The target was an acetyltransferase protein from Ralstonia.

Target sequence: MTGLRRFVPVQAAHKAVLWGVFVDPAHRRGGVGRRLLDAAIGHARSARVLQIQLCVNTENPRAQALYRSVGFEVFGVEPRALCVGGRFYDEAHMVLRLDAGDGAVVSVG

Starting minibinder sequence: SNPVEIFAFEYDDDDKGREKMKVFIRDGNRYFRIDEDGNVEEISKKEFRREMREIRKEIPEMIDEIYRRAMQ

Folding the sequences together gives this model.
């Protein structure tokens, strides 16, 4: 095998990635989005994930607000992270740390 | 089996004025859907891919990158 390398997944096994698509909803009612994200975060804790990361367009403050409501915090802004139709967009990088505020990994039986 | 991936989609329901939110988890070769009450239900890879295709229809401008990632 010439020139091909593999990254070892175990070095990132403690991390999860959230892939989100949020269209600017008119209003949030009942907290369904938060409830579903809380459940997904709970699964990640049970799978021994120690942090979850995501990127979100800086022009989408409602998605950022939802992510903040479940505990994500911005740790960086990537300038010109996307180019769509000749227009550049910045992305906020956010992290939720599962090992810093709650202590041990929660087991779900 | 790693990393754990969460796919979250939020968009307005058509003329009903309600948001739709769908969340899925890929954990290795296992797939899950989170229902409206927050319960996690294991689903097949085929069902996950079917769900992604249906969501793509609801959000025509859904980011191709996210769709391609989900369908890998």
């Amino acid at each position: 095998m010439t020139g091909l390398r593999r990254f070892v997944p175990v070095q990132a096994a403690h991390k999860a990635v959230l892939w989100g698509v949020f269209v600017d909803p008119a209003h949030r009612r009942g907290g369904v989005g938060r409830r579903l994200l809380d459940a997904a975060i709970g699964h990640a804790r049970s799978a021994r994930v120690l942090q979850i990361q995501l990127c979100v367009n800086t022009e989408n403050p409602r998605a950022q607000a939802l992510y903040r409501s479940v505990g994500f915090e911005v740790f960086g802004v990537e300038p010109r992270a996307l180019c769509v139709g000749g227009r550049f967009y910045d992305e906020a990088h956010m992290v939720l740390r599962l090992d810093a505020g709650d202590g041990a990994v929660v087991s779900v039986g | 089996s790693n990393p754990v991936e969460i796919f979250a989609f939020e968009y307005d329901d058509d003329d009903k004025g309600r948001e739709k939110m769908k969340v899925f988890i890929r954990d290795g070769n296992r797939y899950f859907r989170i229902d409206e009450d927050g319960n996690v239900e294991e689903i097949s890879k085929k069902e996950f891919r079917r769900e992604m295709r249906e969501i793509r229809k609801e959000i025509p401008e859904m980011i191709d990158e996210i769709y391609r990632r989900a369908m890998q």

All structures and effects on binding described here were computed, and none has been tested experimentally.

## Candidate 1

For I6Q, E19V, D35K and I59M together, the prediction was far weaker binding than the reference (the best design so far, initially the starting sequence). No reliable pose emerged. Binder Ile6, in the first strand, had formed backbone hydrogen bonds with target Val17 and Trp19 and packed against Leu18, Ala40 and Ile52. Polar glutamine plausibly suited that hydrophobic site poorly, although the other substitutions could have contributed. Binder Ile59 had contacted target Val21, while binder Glu19 and Asp35 had only grazed the target.

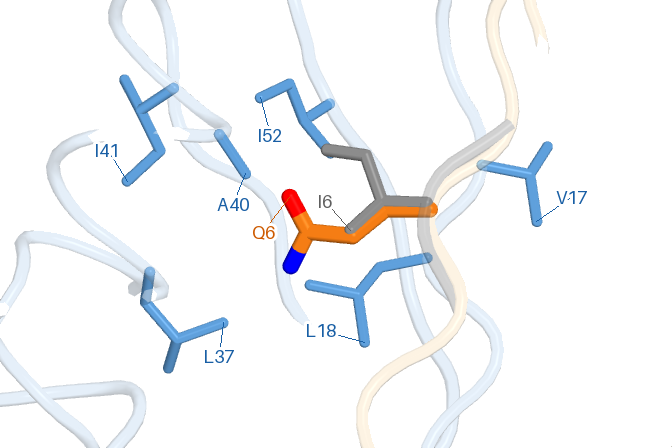
I6Q, laid onto the earlier pose near target Leu18, Ala40 and Ile52, with the old side chain gray, the new one orange and target residues blue. Dashes in these pictures mark polar contacts in a single prediction; the text follows the consensus of the predictions, so the two can differ.

## Candidate 2

After F9H and D27L, the binder showed a large predicted loss in affinity and had no dependable pose. Binder Phe9, in the first strand, had rested on target Val21, and binder Asp27, in the second, had hydrogen-bonded to target His43. Histidine is more polar than phenylalanine, and a leucine side chain cannot form hydrogen bonds, so either mismatch might have been responsible.

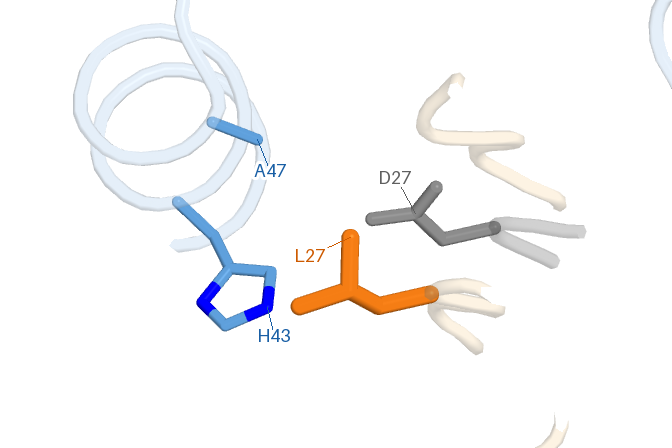
D27L beside target His43 and Ala47.

## Candidate 3

The affinity of the V4A, I6F, F7A and D37Q variant was estimated to be far below that of the reference. It too could not be placed reliably. In the first strand, binder Val4 had contacted target Ala16 and Val49, and binder Phe7 had contacted target Trp19. The alanines removed nonpolar surface, while phenylalanine may have crowded the site that held binder Ile6. Binder Asp37, in a loop, had only brushed target Arg35.

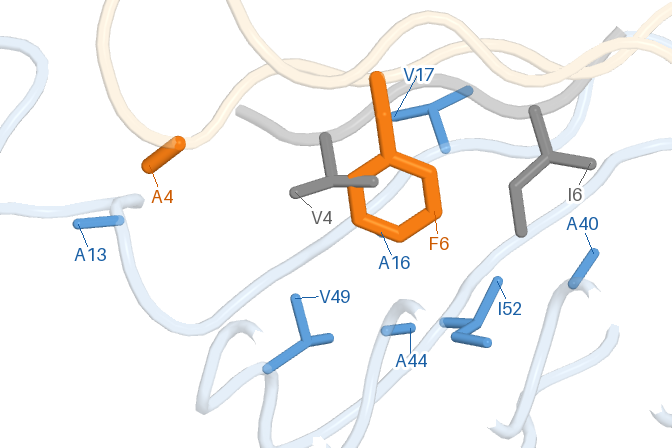
I6F and V4A, laid onto the earlier pose near target Ala16, Ala40, Val49 and Ile52.

## Candidate 4

For the I59L variant, predicted affinity held steady. Leucine at this binder loop position packed against target Val21 as isoleucine had, though binder Ile66 lost its contact there. The site appeared to accept either isomer, and the reference was kept.

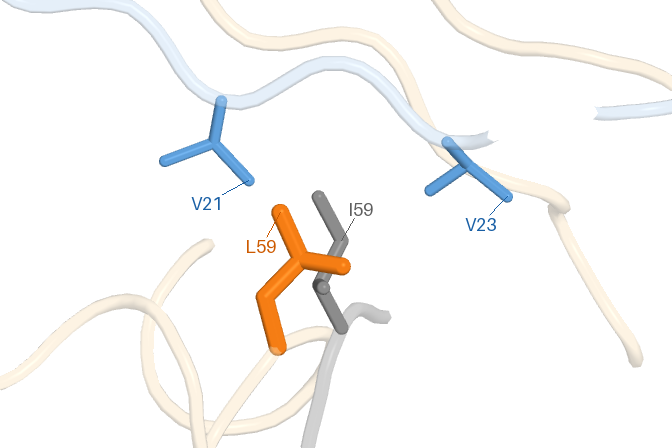
I59L beside target Val21 and Val23.

## Candidate 5

With I25T and I34K, modeled binding fell sharply. Binder Ile25 and Ile34, on the second and third strands, had together covered target helix residues Leu36, Ala39, Ala40 and His43. Thr25 hydrogen-bonded to His43 but no longer packed on Ala40, and Lys34 made only glancing contact. The pose shifted, and binder Ile6 lost target Ala40 and Ile52. The new polar contact apparently could not make up for the lost hydrophobic cover.

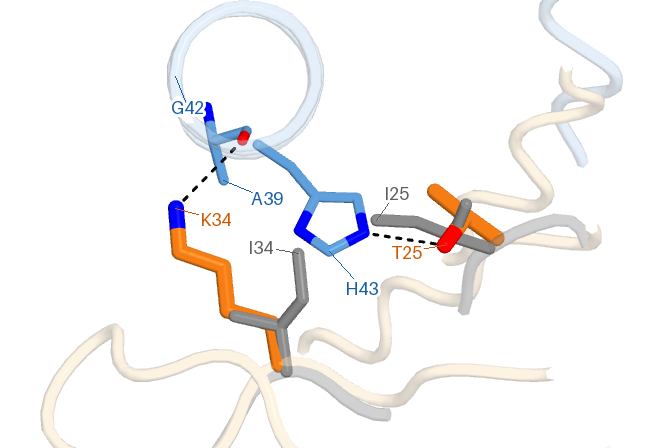
I34K and I25T near target Ala39 and His43, with the old binder laid onto the new pose.

## Candidate 6

A8Q left the binder's expected affinity about level with the reference. In the first strand, binder Gln8 kept alanine's backbone hydrogen bonds to target Trp19 and Val21, and its longer side chain packed against and hydrogen-bonded to target Tyr67. Binder Met21, meanwhile, lost contact with target Phe22. The position had room for a larger residue, but the added contacts brought no net benefit, and the substitution was not kept.

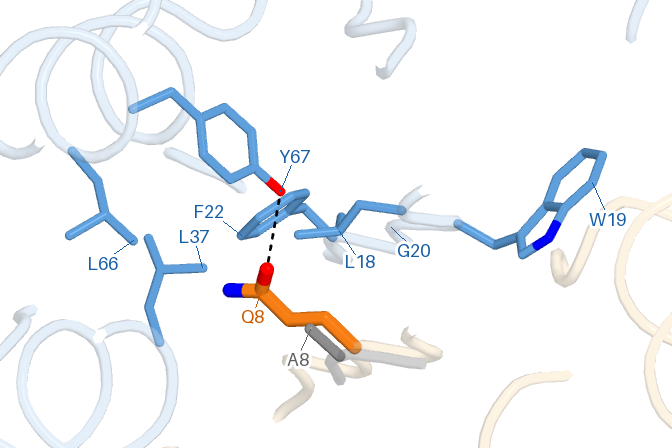
A8Q among target Leu18, Phe22, Leu37 and Tyr67.

## Candidate 7

The variant combining A8I, D12S, I34V and E36Q was estimated to have higher affinity than the reference. Binder Ile8 preserved the strand pairing and added packing against target Leu18, Phe22 and Leu37. Filling this hydrophobic space was a plausible source of the gain, though it was not tested alone.

Binder Ser12 gave up aspartate's hydrogen bond to the target Ala26 backbone, and binder Gln36 kept the backbone hydrogen bond to target Arg35. The smaller binder Val34 held target Leu36 but released Ala39 and Ala40, while binder Val40 picked up Ala39. All four substitutions were carried into the new reference.

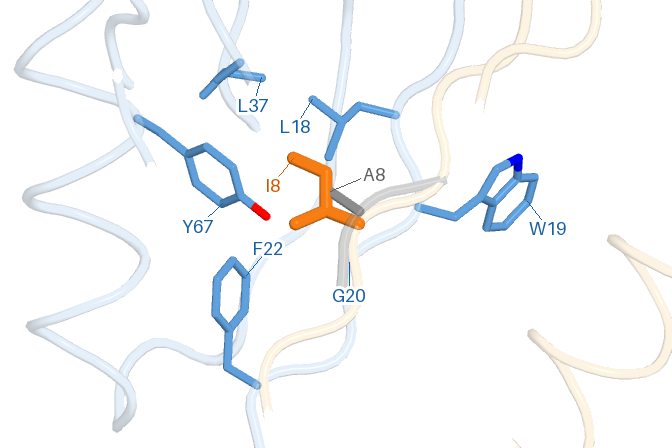
A8I among target Leu18, Phe22 and Leu37.

## Candidate 8

For the I25L variant, predicted affinity declined. Binder Leu25 still packed against target Ala40 and His43, but the hydrogen bond from binder Asp27 to His43 disappeared, as did the contact between binder Ile8 and target Phe22. Gains elsewhere, including binder Ile6 against target Ile52, did not compensate. The β-branched shape of isoleucine may have seated this strand better against the target helix.

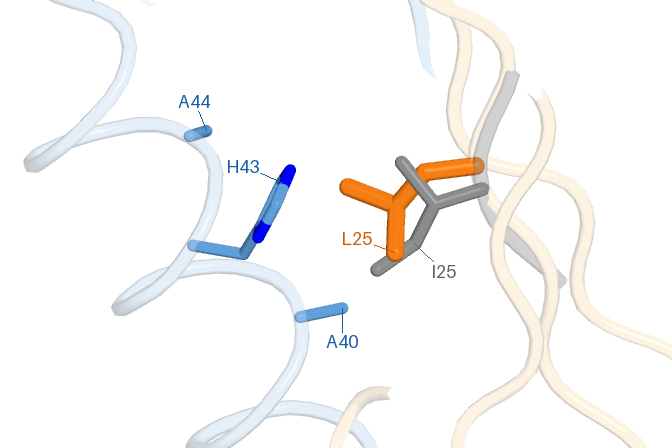
I25L beside target Ala40, His43 and Ala44.

## Candidate 9

The prediction for E5D, I6M, E10K and E61D was weaker binding. In the first strand, binder Asp5 retained the hydrogen bond to target Trp19, and binder Met6 kept isoleucine's contacts while also reaching target Ile52. Binder Lys10 maintained the backbone pairing but lost the salt bridge that glutamate made with target Arg62 in the reference. That charge reversal was a likely cost, as was possibly methionine's greater flexibility. Binder loop position 61 made no steady contact before or after.

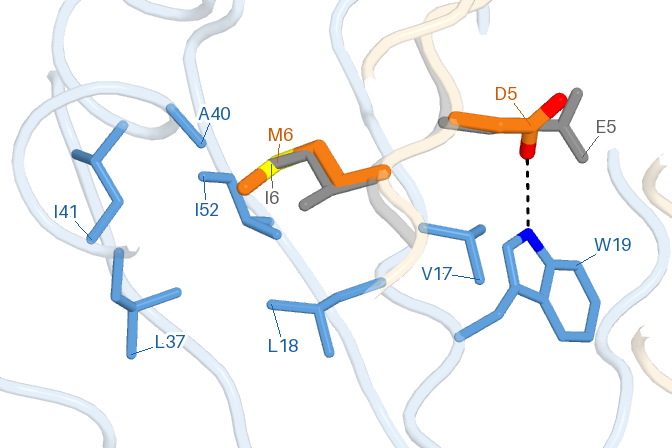
I6M and E5D near target Leu18, Trp19, Ala40 and Ile52.

## Candidate 10

After V4S and D35L, the binder's computed affinity dropped below that of the reference. Binder Ser4 added a backbone hydrogen bond to target Lys15 but lost valine's packing against target Ala16 and Val49. Binder Leu35, like the aspartate before it, scarcely reached target Leu36. The hydrogen bond between binder Asp27 and target His43 was also lost. The result suggested that extra strand pairing did not replace a nonpolar side chain at position 4.

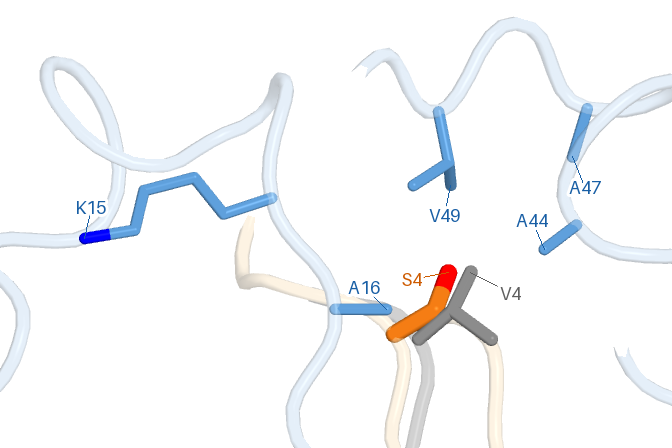
V4S near target Lys15, Ala16 and Val49.

## Candidate 11

The E5I and S12L variant's affinity was estimated to be much lower than that of the reference. Binder Ile5 could not reproduce glutamate's hydrogen bond to target Trp19 and made only marginal contact. At the far end of the strand, binder Leu12 merely grazed target Val23, as serine had grazed Pro25. The pose shifted, and binder Ile8 left target Phe22. Neither hydrophobic side chain appeared to find a pocket that would offset the lost polar interaction.

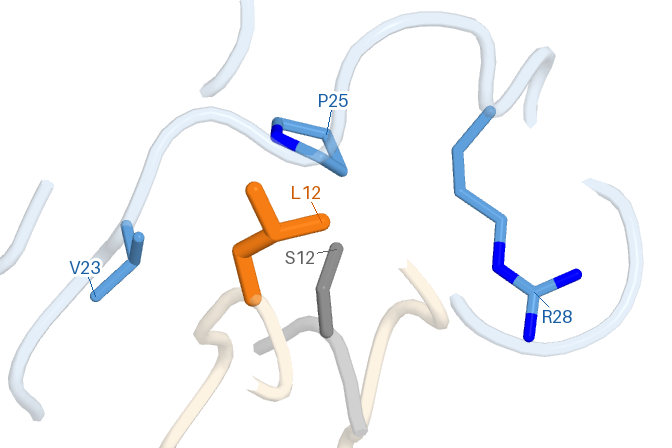
S12L near target Val23, Pro25 and Arg28.

## Candidate 12

For the I8Q and I63Y variant, predicted affinity improved. Binder Gln8 gave up target Leu18 but kept Phe22, Leu37 and the strand pairing, and it hydrogen-bonded to target Tyr67. In a binder loop where Ile63 had made no steady contact, Tyr63 packed against target Val21 and hydrogen-bonded to the Phe22 backbone. Binder Pro60 and Met62 also gained contacts, with target Val23 and Val84 respectively.

Because glutamine at position 8 had been neutral against alanine, the tyrosine, with both a ring and a hydroxyl to offer, was the likelier contributor, though it was never isolated. Both substitutions entered the reference.

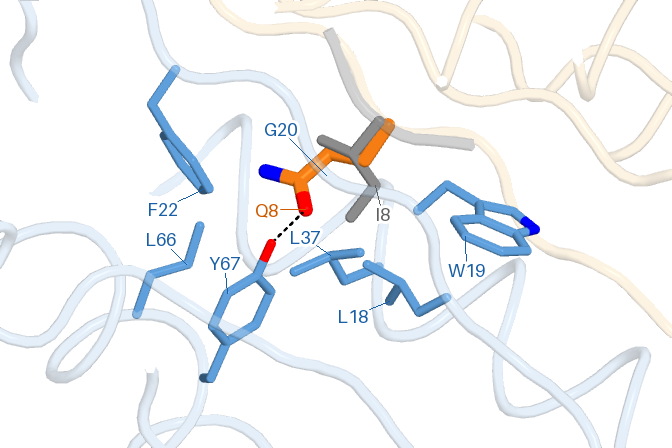
I8Q among target Phe22, Leu37 and Tyr67.

## Candidate 13

With K57R, modeled binding was essentially unchanged. Neither lysine nor arginine at this position in the binder's first helix contacted the target steadily, and the positive charge was conserved. The reference was retained.

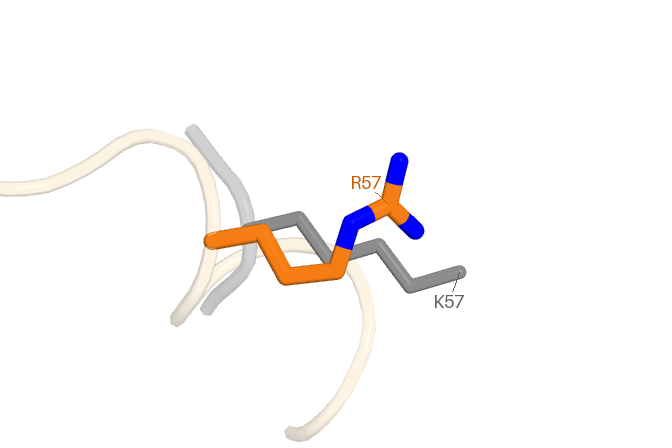
K57R, with no target residue close enough to be drawn.

## Candidate 14

After M62E, the binder remained on a par with the reference in predicted affinity. Glutamate at this binder loop position packed against target Val84, as methionine had. Its nonpolar stem may have sufficed for that contact. The substitution was not adopted.

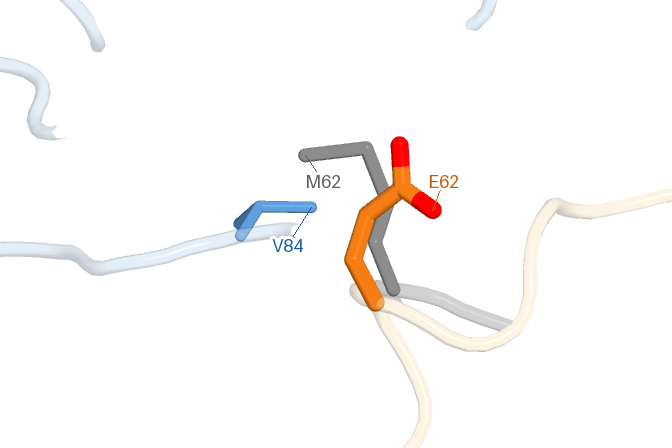
M62E beside target Val84.

## Candidate 15

The affinity of the M21R and V40G variant was estimated to be far lower than that of the reference. Binder Met21, in the second strand, had lain against target Gly33 and Leu36. Arg21 instead touched target Val32 and brought its positive charge close to target Arg28. Binder Gly40, in the fourth strand, lost valine's contact with target Ala39, and binder Gln8 and Gln36 lost their contacts with target Leu37 and Arg35. Charge repulsion and reduced cover of the target helix probably both contributed, and glycine may also have loosened the binder's sheet.

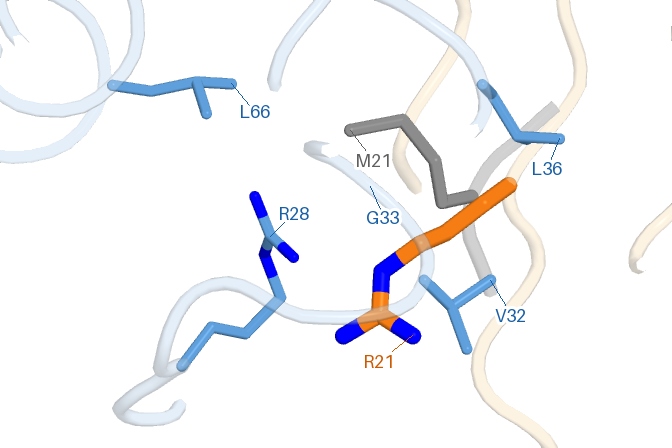
M21R near target Arg28, Val32, Gly33 and Leu36.

## Candidate 16

For the variant with Q8F, E19Y, V23I and Y67F, computed affinity stayed about the same. Binder Phe8 kept the strand pairing and target Phe22 but exchanged target Leu37 and Tyr67 for Leu66. In the second strand, binder Ile23 added target Leu37 to its Leu36 contact, and binder Tyr19 packed on target His27 in place of glutamate's hydrogen bond to the target Arg29 backbone. Binder position 67 remained off the interface. Gains and losses may have canceled, and none of the substitutions was kept.

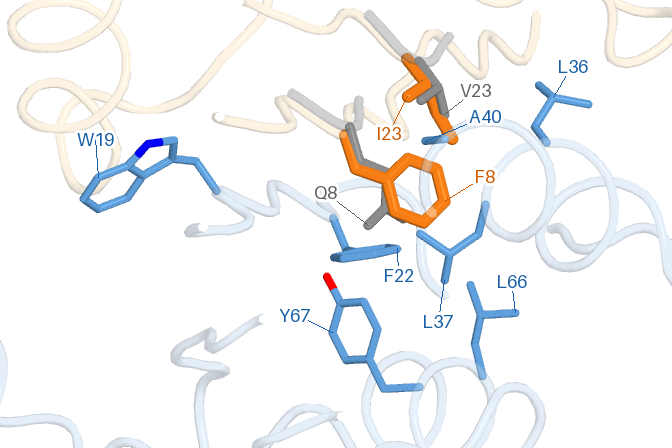
Q8F and V23I near target Phe22, Leu36, Leu37 and Leu66.

## Candidate 17

The prediction for E19G was stronger binding. Whereas binder Glu19 had hydrogen-bonded to the backbone of target Arg29, Gly19 bonded to that residue through its own backbone. Binder Gln8 also gained a hydrogen bond to the target Val21 backbone. Glycine's small size and conformational freedom may have let the second strand settle against this target loop, although the contacts did not fully explain the gain. This variant became the reference.

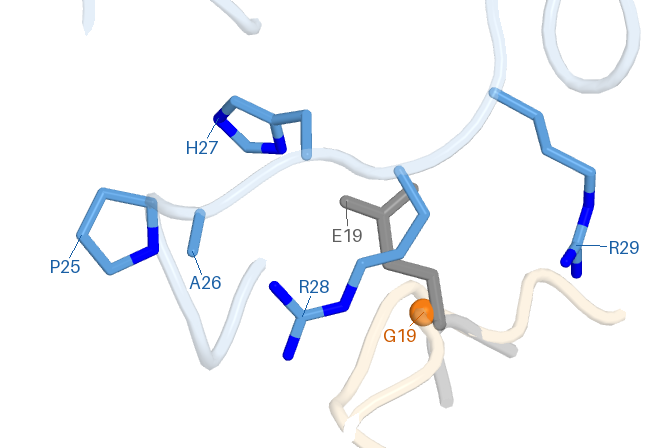
E19G beside target His27, Arg28 and Arg29.

## Candidate 18

After I6L and F7V, the binder showed a large loss in expected affinity. Binder Leu6 kept isoleucine's contacts and added target Ile52. Binder Val7, however, hardly reached target Trp19, against which phenylalanine had packed, and binder Glu5 lost its hydrogen bond to the same tryptophan. Weakened contact with Trp19 was the most apparent explanation, but a cost from leucine could not be excluded.

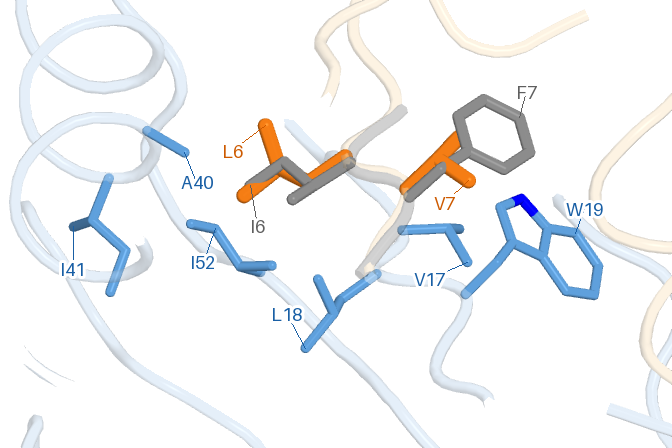
I6L and F7V near target Leu18, Trp19, Ala40 and Ile52.

## Candidate 19

The P3E and I59L variant's affinity was estimated to be close to that of the reference. Near the binder's N terminus, Glu3 kept proline's contact with target Val8 but lost the one with Arg6. Binder Leu59 kept target Val21 and released target Val23, which binder Tyr63 then contacted. Both loop positions appeared tolerant, and the reference stood.

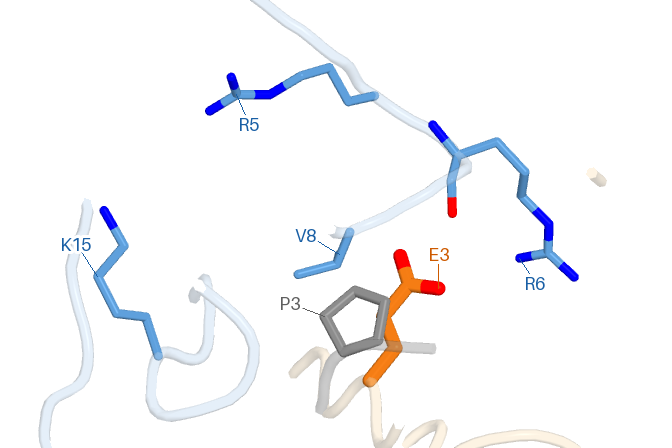
P3E near target Arg5, Arg6 and Val8.

## Final design and target preferences

The best design was candidate 17, which carried A8Q, D12S, E19G, I34V, E36Q and I63Y. It had a confidently modeled interface and was predicted to bind far better than the starting design.

Final sequence: SNPVEIFQFEYSDDDKGRGKMKVFIRDGNRYFRVDQDGNVEEISKKEFRREMREIRKEIPEMYDEIYRRAMQ

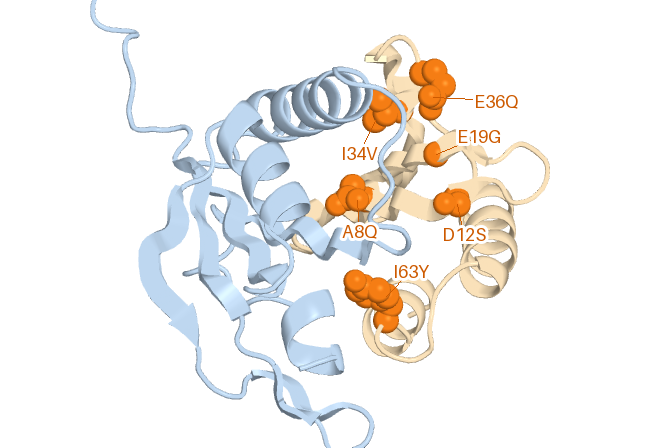
The final complex, with the target pale blue, the binder pale orange and the side chains that differ from the start as orange spheres.

The predictions favored a binder whose first strand paired with the target backbone from Val17 to Val23. Along that strand, they favored nonpolar Val4 and Ile6, aromatic Phe7 and Phe9, and Glu5 as a hydrogen-bond partner for target Trp19. Every candidate that replaced one of these fared worse, although always with other substitutions present. Binder position 8 was more permissive, accommodating alanine, isoleucine, glutamine or phenylalanine with the pairing intact.

Against the target helix from Gly33 to His43, the models favored hydrophobic side chains at binder positions 21, 23, 25, 34 and 40, with isoleucine over leucine at 25, and Asp27 bonded to target His43. The improved designs also placed binder Gly19 against target Arg29 and binder Tyr63 against target Val21 and Phe22. The substitutions at binder positions 3, 57 and 62, and leucine at 59, made little difference.

The predictions argued against making the hydrophobic anchors polar or very small, stripping contacts from target Trp19, and placing positive charge at binder positions 10 and 21, near target arginines. Added contacts were favorable only in designs that largely preserved this core.